Designing a nanobody against chromosomal protein MC1

The target is chromosomal protein MC1 from Halobacteria: MVREDGKRNFVMLEDGEKTKQFTGEMPRQAALKAARRLDGYESYDSESDAEADPTEIRLLERGTDRVHIYHAWAWEDTAPNTKPGWMKENNVSSVMRGNVSKQRIEHTDT

The starting nanobody, numbered sequentially along its chain rather than by an antibody scheme, is: QVQLVESGGGSVQPGGSLRLSCVVSGYISSIDAYGWFRQVPGKGLEWVSGILREDDTQYYADSVKGRFTISQDNAKNTVYLQMNSLKPEDTAMYYCAAERIFPSTGGWERYWGKGTQVTVSS

This is the structural model for those sequences.
Amino acid sequence: MVREDGKRNFVMLEDGEKTKQFTGEMPRQAALKAARRLDGYESYDSESDAEADPTEIRLLERGTDRVHIYHAWAWEDTAPNTKPGWMKENNVSSVMRGNVSKQRIEHTDT
Amino acid sequence: QVQLVESGGGSVQPGGSLRLSCVVSGYISSIDAYGWFRQVPGKGLEWVSGILREDDTQYYADSVKGRFTISQDNAKNTVYLQMNSLKPEDTAMYYCAAERIFPSTGGWERYWGKGTQVTVSS
Repeated sequence: MVREDGKRNFVMLEDGEKTKQFTGEMPRQAALKAARRLDGYESYDSESDAEADPTEIRLLERGTDRVHIYHAWAWEDTAPNTKPGWMKENNVSSVMRGNVSKQRIEHTDT
Repeated sequence: QVQLVESGGGSVQPGGSLRLSCVVSGYISSIDAYGWFRQVPGKGLEWVSGILREDDTQYYADSVKGRFTISQDNAKNTVYLQMNSLKPEDTAMYYCAAERIFPSTGGWERYWGKGTQVTVSS
């Protein structure tokens, strides 16, 4: 389903159940948002370590039968030189970064 | 270099909603993050919310979490703050900010708008 502003709606599937919703102009944008919400991000403080242990995410595009499959990883960006000033000034303790790799599209029955 | 113009402020009753907008112009390609700040008369500047330009990651001060939503439309170079469930203590001048980050030094440069007044009173 395409929103009035051209963005698309996606629902994450976990064991076949609908959970969180994400929006994006492209499926990858929604996948990036989903990647930053993964439980595993707490274990990694660099992208290379996180990428070695990716999580599969499944995004159903609302209004379609398309399920976009990505590998996703997230890490806490501990590099002090990449943080915004308002983050440093206000002790925002982490910048969650995420990345994804497109795997395939699956189609739901019916 | 970078100009920011806020709009959407006004007066509302407690529990009401407002949507602030901030149009960014000038040398935008160097901007890495946006933020909203507020200043209550007689108090210092308080950070409210921030957003990373590249990946849309959103951050909130505890005092507004769950009530305010920051967003951006980079095709329009516009930043938004949707303010719901407003309380009298949200009364303040609200400022939009854009930041350029310098990875080599860890420093930053921040550009400010003129502000837009939000008043929450019965």

All structures and binding effects described here are computed predictions, not measurements.

The first design combines I51V and Y59F in CDR2 with T105N and R110Y in CDR3. The starting nanobody has no reliable placement on MC1, so the old residues have no assignable partners. With these mutations in place, predicted binding falls. The variant is also unplaced, which makes the comparison uncertain, and the starting sequence remains the current lead.

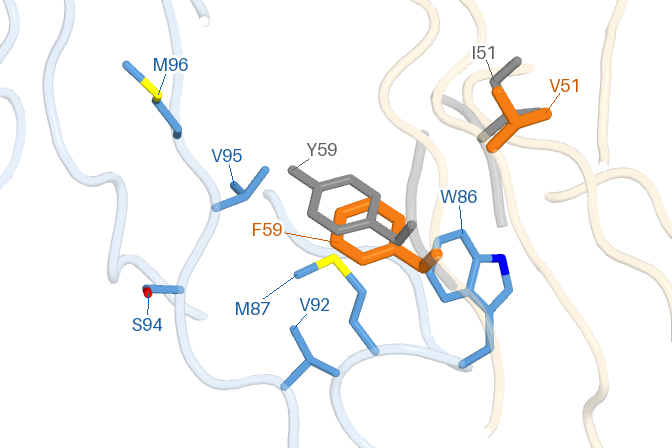
Y59F and I51V near target Trp86, Met87 and Val92, with old side chains gray, new ones orange and target residues blue. Only one of the repeated predictions is pictured each time, with dashes for its possible hydrogen bonds; the text goes by what most predictions agree on, which may be fewer bonds.

The next design makes G50A and L52I in CDR2 and F102H and R110Q in CDR3, again at sites without known partners. Introduce these and the model gives a decline in binding. The mutations remove a positive charge and make an aromatic side chain more polar, but no dependable complex emerges to explain the result.

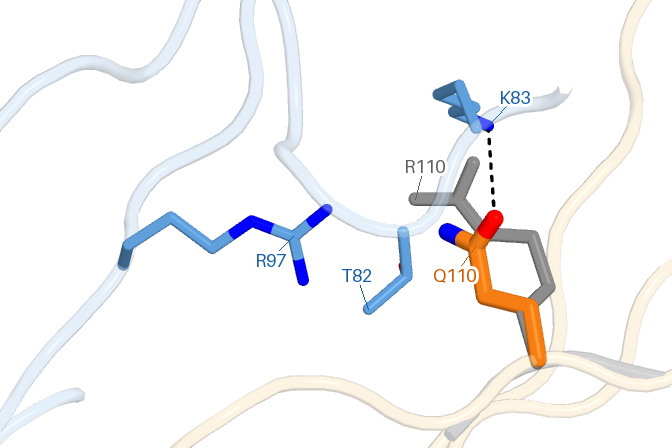
R110Q in superimposed designs, with target Thr82, Lys83 and Arg97.

G35V in CDR1, L52W in CDR2, and I101H and G106S in CDR3 replace two glycines and two aliphatic residues whose contacts are unknown. With these installed, the nanobody is expected to prove an inferior binder. Most of the new side chains are larger, yet the added bulk yields no settled interface.

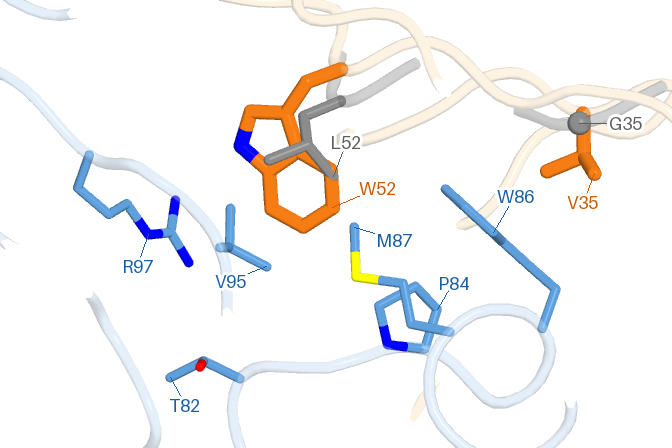
L52W and G35V, with target Pro84, Trp86 and Val95.

Another design pairs L52N and D56E in CDR2 with P103L and T105S in CDR3, none of which has an established contact. When it comes to this set, modelled binding gets worse. It lengthens an acidic side chain and removes a proline's backbone constraint, but the position on MC1 stays unresolved.

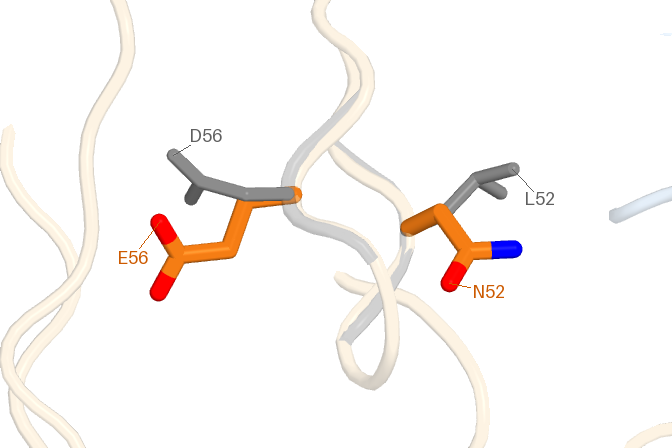
D56E and L52N in superimposed designs, with no target residue close enough to draw.

G35F in CDR1 and I101E in CDR3 put a ring in place of a glycine and a charge in place of a hydrocarbon, both at sites with undefined contacts. Due to these mutations, the predicted interaction is undermined. Without a credible complex, neither can be singled out.

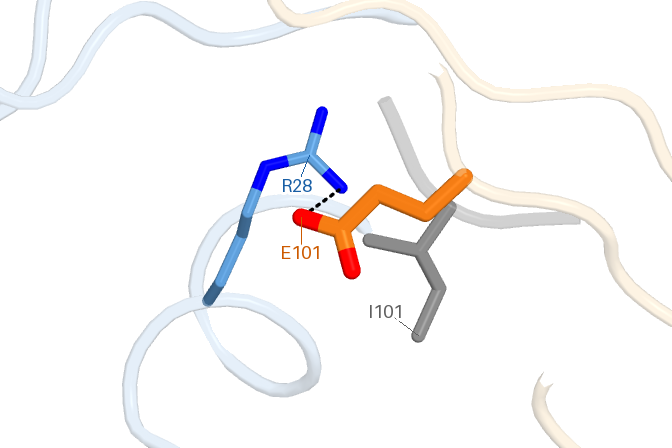
I101E in superimposed designs, with target Arg28.

I51D in CDR2 comes next, alongside I101R, P103I and R110Y in CDR3, where the old residues likewise have no identified partners. With these in place, computed binding falls. Two isoleucines have become charged, but the placement is too doubtful to show whether that matters.

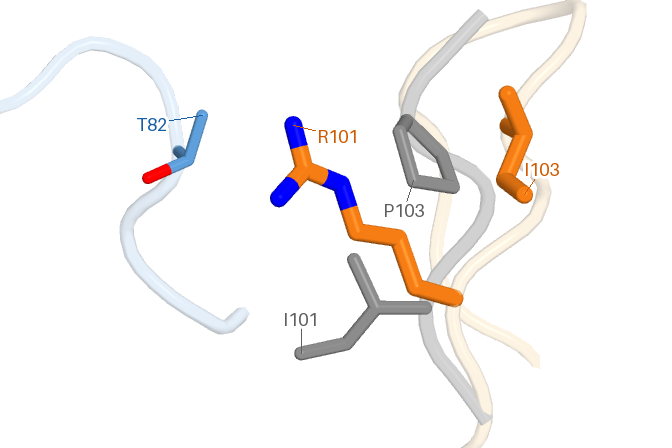
I101R and P103I in superimposed designs, with target Thr82.

Y59K in CDR2 and R110T in CDR3 remove an aromatic ring and move a positive charge between loops, again without known contacts to lose. Introduce the pair and the prediction is a decline in binding. This variant also lacks a trustworthy position, so the starting sequence still leads.

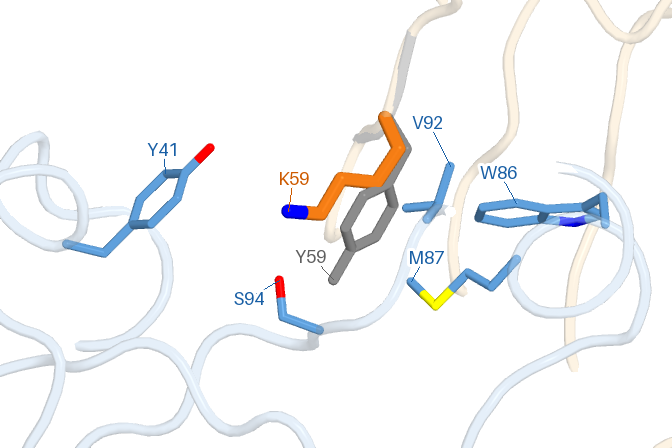
Y59K in superimposed designs, with target Trp86, Met87 and Val92.

The following design carries L52E and Q58L in CDR2 and I101Y and W108Y in CDR3, all replacing residues with no assigned partners. With these installed, the nanobody is predicted to be a far superior binder, and it becomes the current lead. A defined interface appears. The binder's Glu52 lies against target Lys83 and forms a salt bridge with it. Its Leu58 rests on the target's helical Arg36 and Arg37 and on strand residue Met96, with which it shares a backbone hydrogen bond. In CDR3, Tyr101 covers target Lys83 and Pro84, while Tyr108 covers target Pro84 and Gly85 and hydrogen-bonds to Glu89.

These pairings make chemical sense: glutamate complements lysine, leucine suits methionine and the hydrocarbon stems of arginines, and tyrosine offers a flat face to proline together with a hydrogen-bonding hydroxyl. The gain nevertheless belongs to the four mutations as a group.

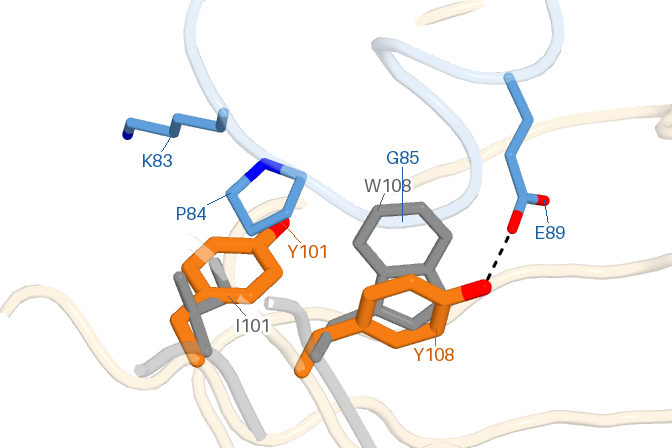
W108Y and I101Y in superimposed designs, with target Lys83, Pro84, Gly85 and Glu89.

On this new lead, T57Y changes a CDR2 threonine that grazes target Val95, and Y101I reverts the tyrosine covering target Lys83 and Pro84. When it comes to this pair, predicted binding gets worse, and the lead stands. The binder's Tyr57 sits more fully on target Val95, and its Ile101 keeps both of the tyrosine's partners. Nearby, however, the binder's Ala33 shifts from target Trp86 to Pro84, and its Glu52 no longer lies closely against Lys83. That rearrangement may cost more than the new contacts return.

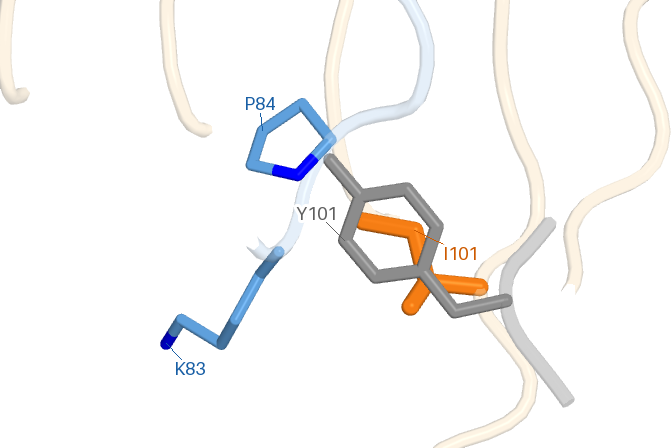
Y101I, with target Lys83 and Pro84.

G35I, I51Q, E99G and Y108N span all three loops. In the lead, Gly35 brushes target Trp86, and Ile51 brushes Arg37 and Trp86. The binder's Glu99 lies on target Gly85 and Trp86, hydrogen-bonding to the latter's backbone, and its Tyr108 meets Pro84, Gly85 and Glu89. Due to these mutations, the modelled interaction is severely undermined, and they are dropped. No reliable complex remains. Shortening both CDR3 side chains plausibly strips away their hold on this patch, while isoleucine may crowd the target's tryptophan.

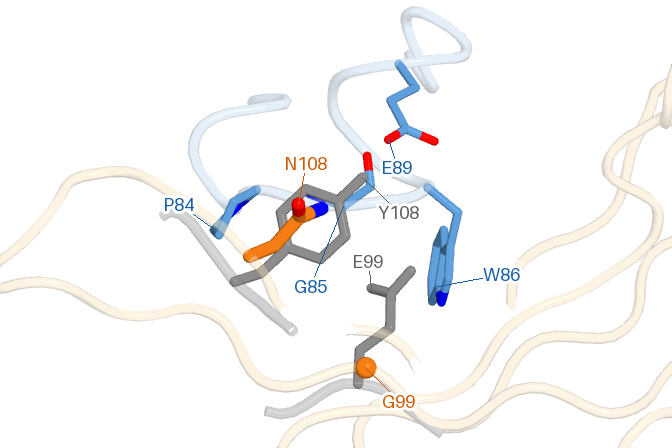
Y108N and E99G overlaid on the lead's complex, with target Pro84, Gly85, Trp86 and Glu89.

I51Y enlarges the CDR2 residue at the edge of target Arg37 and Trp86, and Y108R replaces the ring on target Pro84 and Gly85. With both in place, predicted binding falls sharply, leaving the lead unchanged. The model can no longer place the nanobody. Arginine could in principle pair with target Glu89, but like asparagine it lacks an aromatic ring to lay on proline. Both variants also alter binder position 51, so the fault could equally lie there.

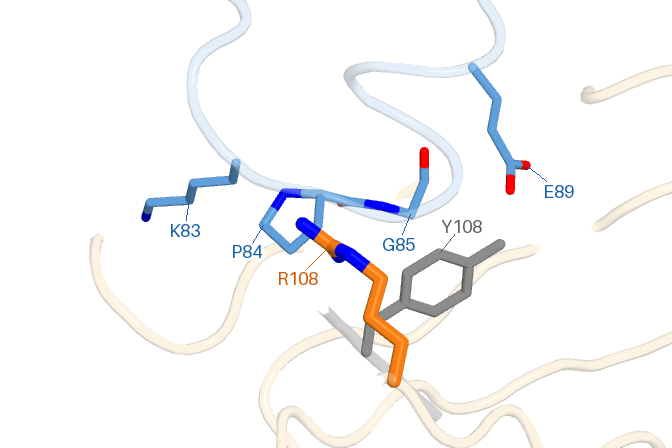
Y108R overlaid on the lead's complex, with target Lys83, Pro84, Gly85 and Glu89.

E52D shortens the CDR2 acid that pairs with target Lys83, and Y101L replaces the CDR3 ring spanning target Lys83 and Pro84. Introduce these and what follows is a steep decline in computed binding, so neither is kept. The binder's Asp52 makes no lasting contact, and its Leu101 reaches only target Pro84. The backbone hydrogen bond from the binder's Tyr34 to target Trp86 is also lost. Both mutated positions thus let go of the lysine, and aspartate, one carbon shorter than glutamate, probably cannot reach it despite carrying the same charge.

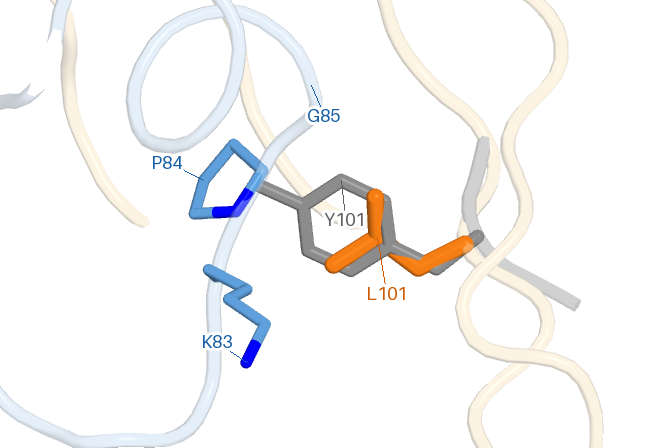
Y101L, with target Lys83, Pro84 and Gly85.

Y34V alters the CDR1 residue whose backbone bonds to target Trp86. It is paired with D56L in CDR2, where the aspartate forms salt bridges with target Arg36 and Arg37 and also meets Arg36 through close contact and a backbone hydrogen bond. With these installed, the nanobody is expected to be a far inferior binder, and the lead holds. Its placement becomes uncertain. Leucine cannot offset the arginines' charge, a likely cause, although valine may also disturb CDR1.

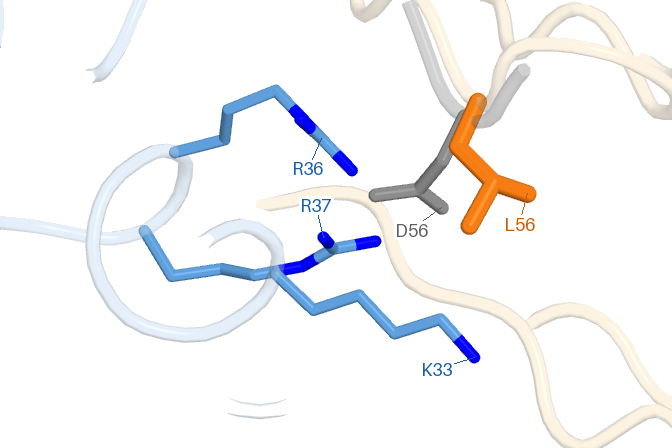
D56L overlaid on the lead's complex, with target Lys33, Arg36 and Arg37.

The next design combines Y34F, L58F, Y101G and G107T. In the lead, Tyr34 bonds to target Trp86, Leu58 rests on Arg36, Arg37 and Met96, Tyr101 covers Lys83 and Pro84, and Gly107 skims Pro84. When it comes to this combination, predicted binding gets much worse, and it is set aside. The binder's Phe58 keeps the same neighbours but loses the backbone bond to target Met96, and its Phe34 only grazes Trp86. Its Gly101 and Thr107 make no persistent contact, and its Asp56 loses the salt bridge to target Arg36. A larger residue at position 58 may displace CDR2 while the missing ring at 101 loosens CDR3.

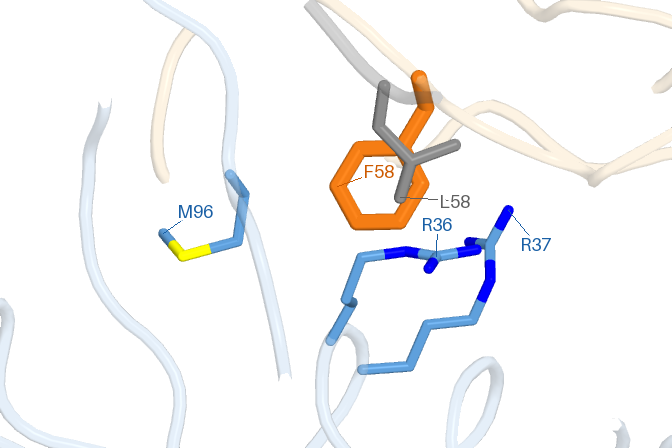
L58F, with target Arg36, Arg37 and Met96.

I28T changes a CDR1 isoleucine that has no regular contact with MC1, and D55S changes a CDR2 aspartate that just reaches target Arg36. Due to this pair, the modelled interaction is reinforced, and the design becomes the current lead. The binder's Thr28 remains off the interface, its Ser55 still just reaches the arginine, and its framework Ala75 now touches target Asp5. These contacts do little to explain the gain, but they suggest that an acid is dispensable at position 55.

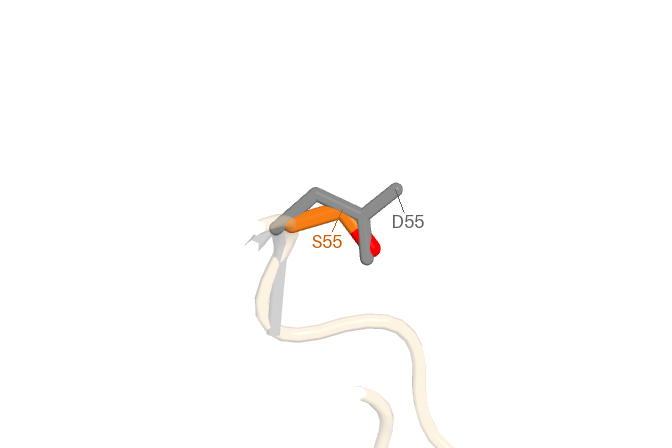
D55S, with no target residue close enough to draw.

Y34F and T57S follow, changing the CDR1 tyrosine whose backbone bonds to target Trp86 and the CDR2 threonine that lightly touches target Val95 and Arg97. With these in place, predicted binding rises, and both join the current lead. The new residues keep the same contacts, while the binder's Tyr59 gains target Ser94 and its framework Lys65 settles against target Glu76. Removing a hydroxyl and a methyl group may allow a closer fit. Since the backbone bond survives here, Y34F alone is unlikely to explain the earlier loss in the design that included it.

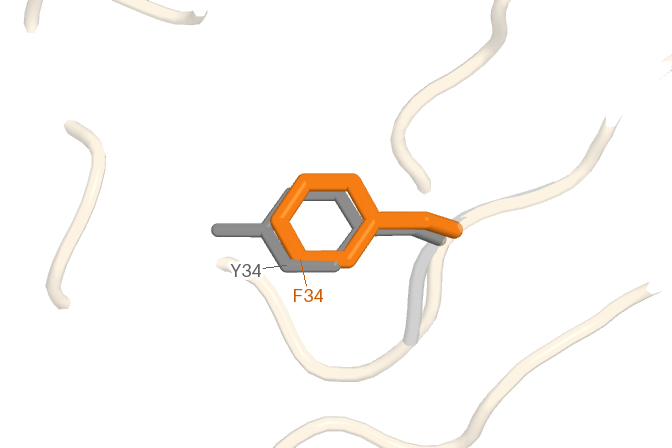
Y34F, with no target residue close enough to draw.

G35N, D56N, S57R and Y101D come next. The lead's Gly35 borders target Trp86, its Asp56 pairs with Arg36 and Arg37, its Ser57 skims Val95 and Arg97, and its Tyr101 covers Lys83 and Pro84. Introduce these and the model gives a large decline in binding, so the lead is retained. No dependable complex forms. Asparagine, like leucine before it, removes the charge at position 56, and the binder's new Arg57 may be repelled by target Arg97, but the causes cannot be separated.

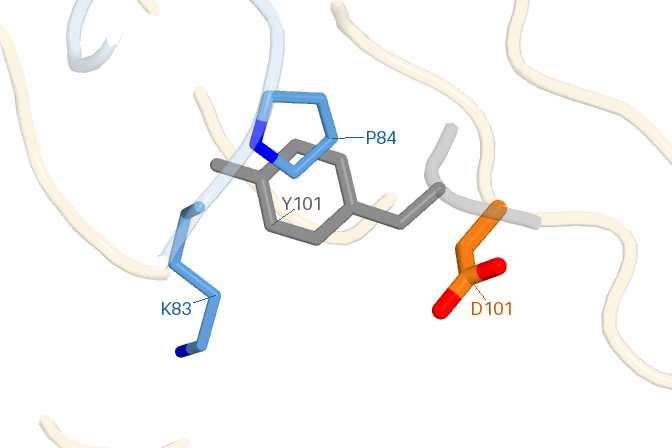
Y101D overlaid on the lead's complex, with target Lys83 and Pro84.

F34E in CDR1 and G50R in CDR2 change two neighbours of target Trp86, the first bonded to it through the backbone and the second in slight contact. With these installed, the nanobody is predicted to prove a far inferior binder, and both are rejected. The model again finds no secure placement. Arginine may not fit where glycine adjoins the tryptophan, and glutamate, like valine earlier, may support CDR1 less well than an aromatic residue.

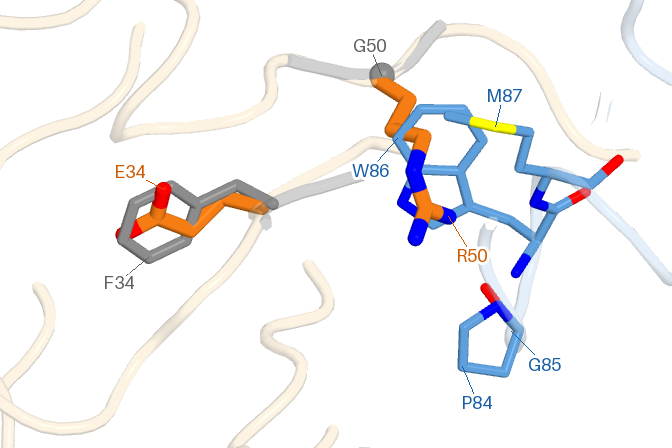
G50R and F34E overlaid on the lead's complex, with target Pro84, Gly85, Trp86 and Met87.

The best design overall carries I28T, Y34F, L52E, D55S, T57S, Q58L, I101Y and W108Y. It has a confidently modelled interface and is predicted to bind far better than the starting nanobody.

Its sequence is: QVQLVESGGGSVQPGGSLRLSCVVSGYTSSIDAFGWFRQVPGKGLEWVSGIERESDSLYYADSVKGRFTISQDNAKNTVYLQMNSLKPEDTAMYYCAAERYFPSTGGYERYWGKGTQVTVSS

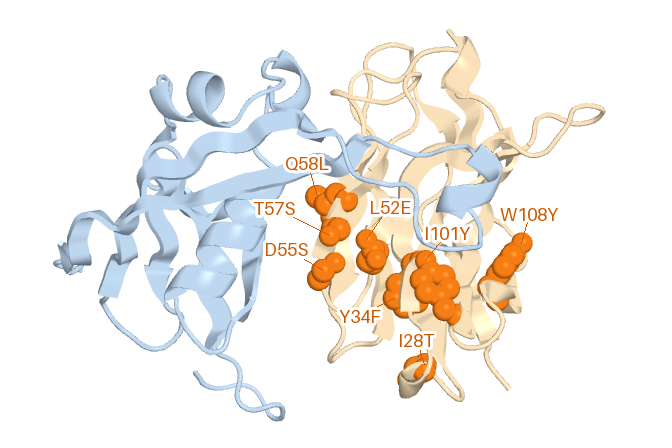
The whole final complex, with the target pale blue, the binder pale orange and side chains that differ from the start shown as orange spheres.

The predictions favor a binder that holds two regions of MC1. Along the target's stretch from Lys83 to Glu89, they favor glutamate at binder position 52 to reach Lys83, tyrosines at 101 and 108 to cover Pro84, Glu99 to bond to the backbone of Trp86, and Arg110 to pair with Glu89. The binder's Ala33, Trp47 and Tyr59 surround target Trp86, and an aromatic residue at 34 adds a backbone bond. At the target's Arg36 and Arg37 and the adjacent strand, they favor aspartate at binder position 56, leucine at 58 and a small residue at 57. The framework extends the interface, with binder Tyr60 on target Tyr41, Lys65 paired with Glu76, and Asp73 paired with Arg3.

The predictions disfavor shortening the acid at binder position 52, neutralizing 56, removing the rings at 34, 101 or 108, and replacing Gly35, Gly50 or Ile51 beside the target's tryptophan. Because every design changes several residues at once, these preferences are inferred from combinations rather than established for single mutations.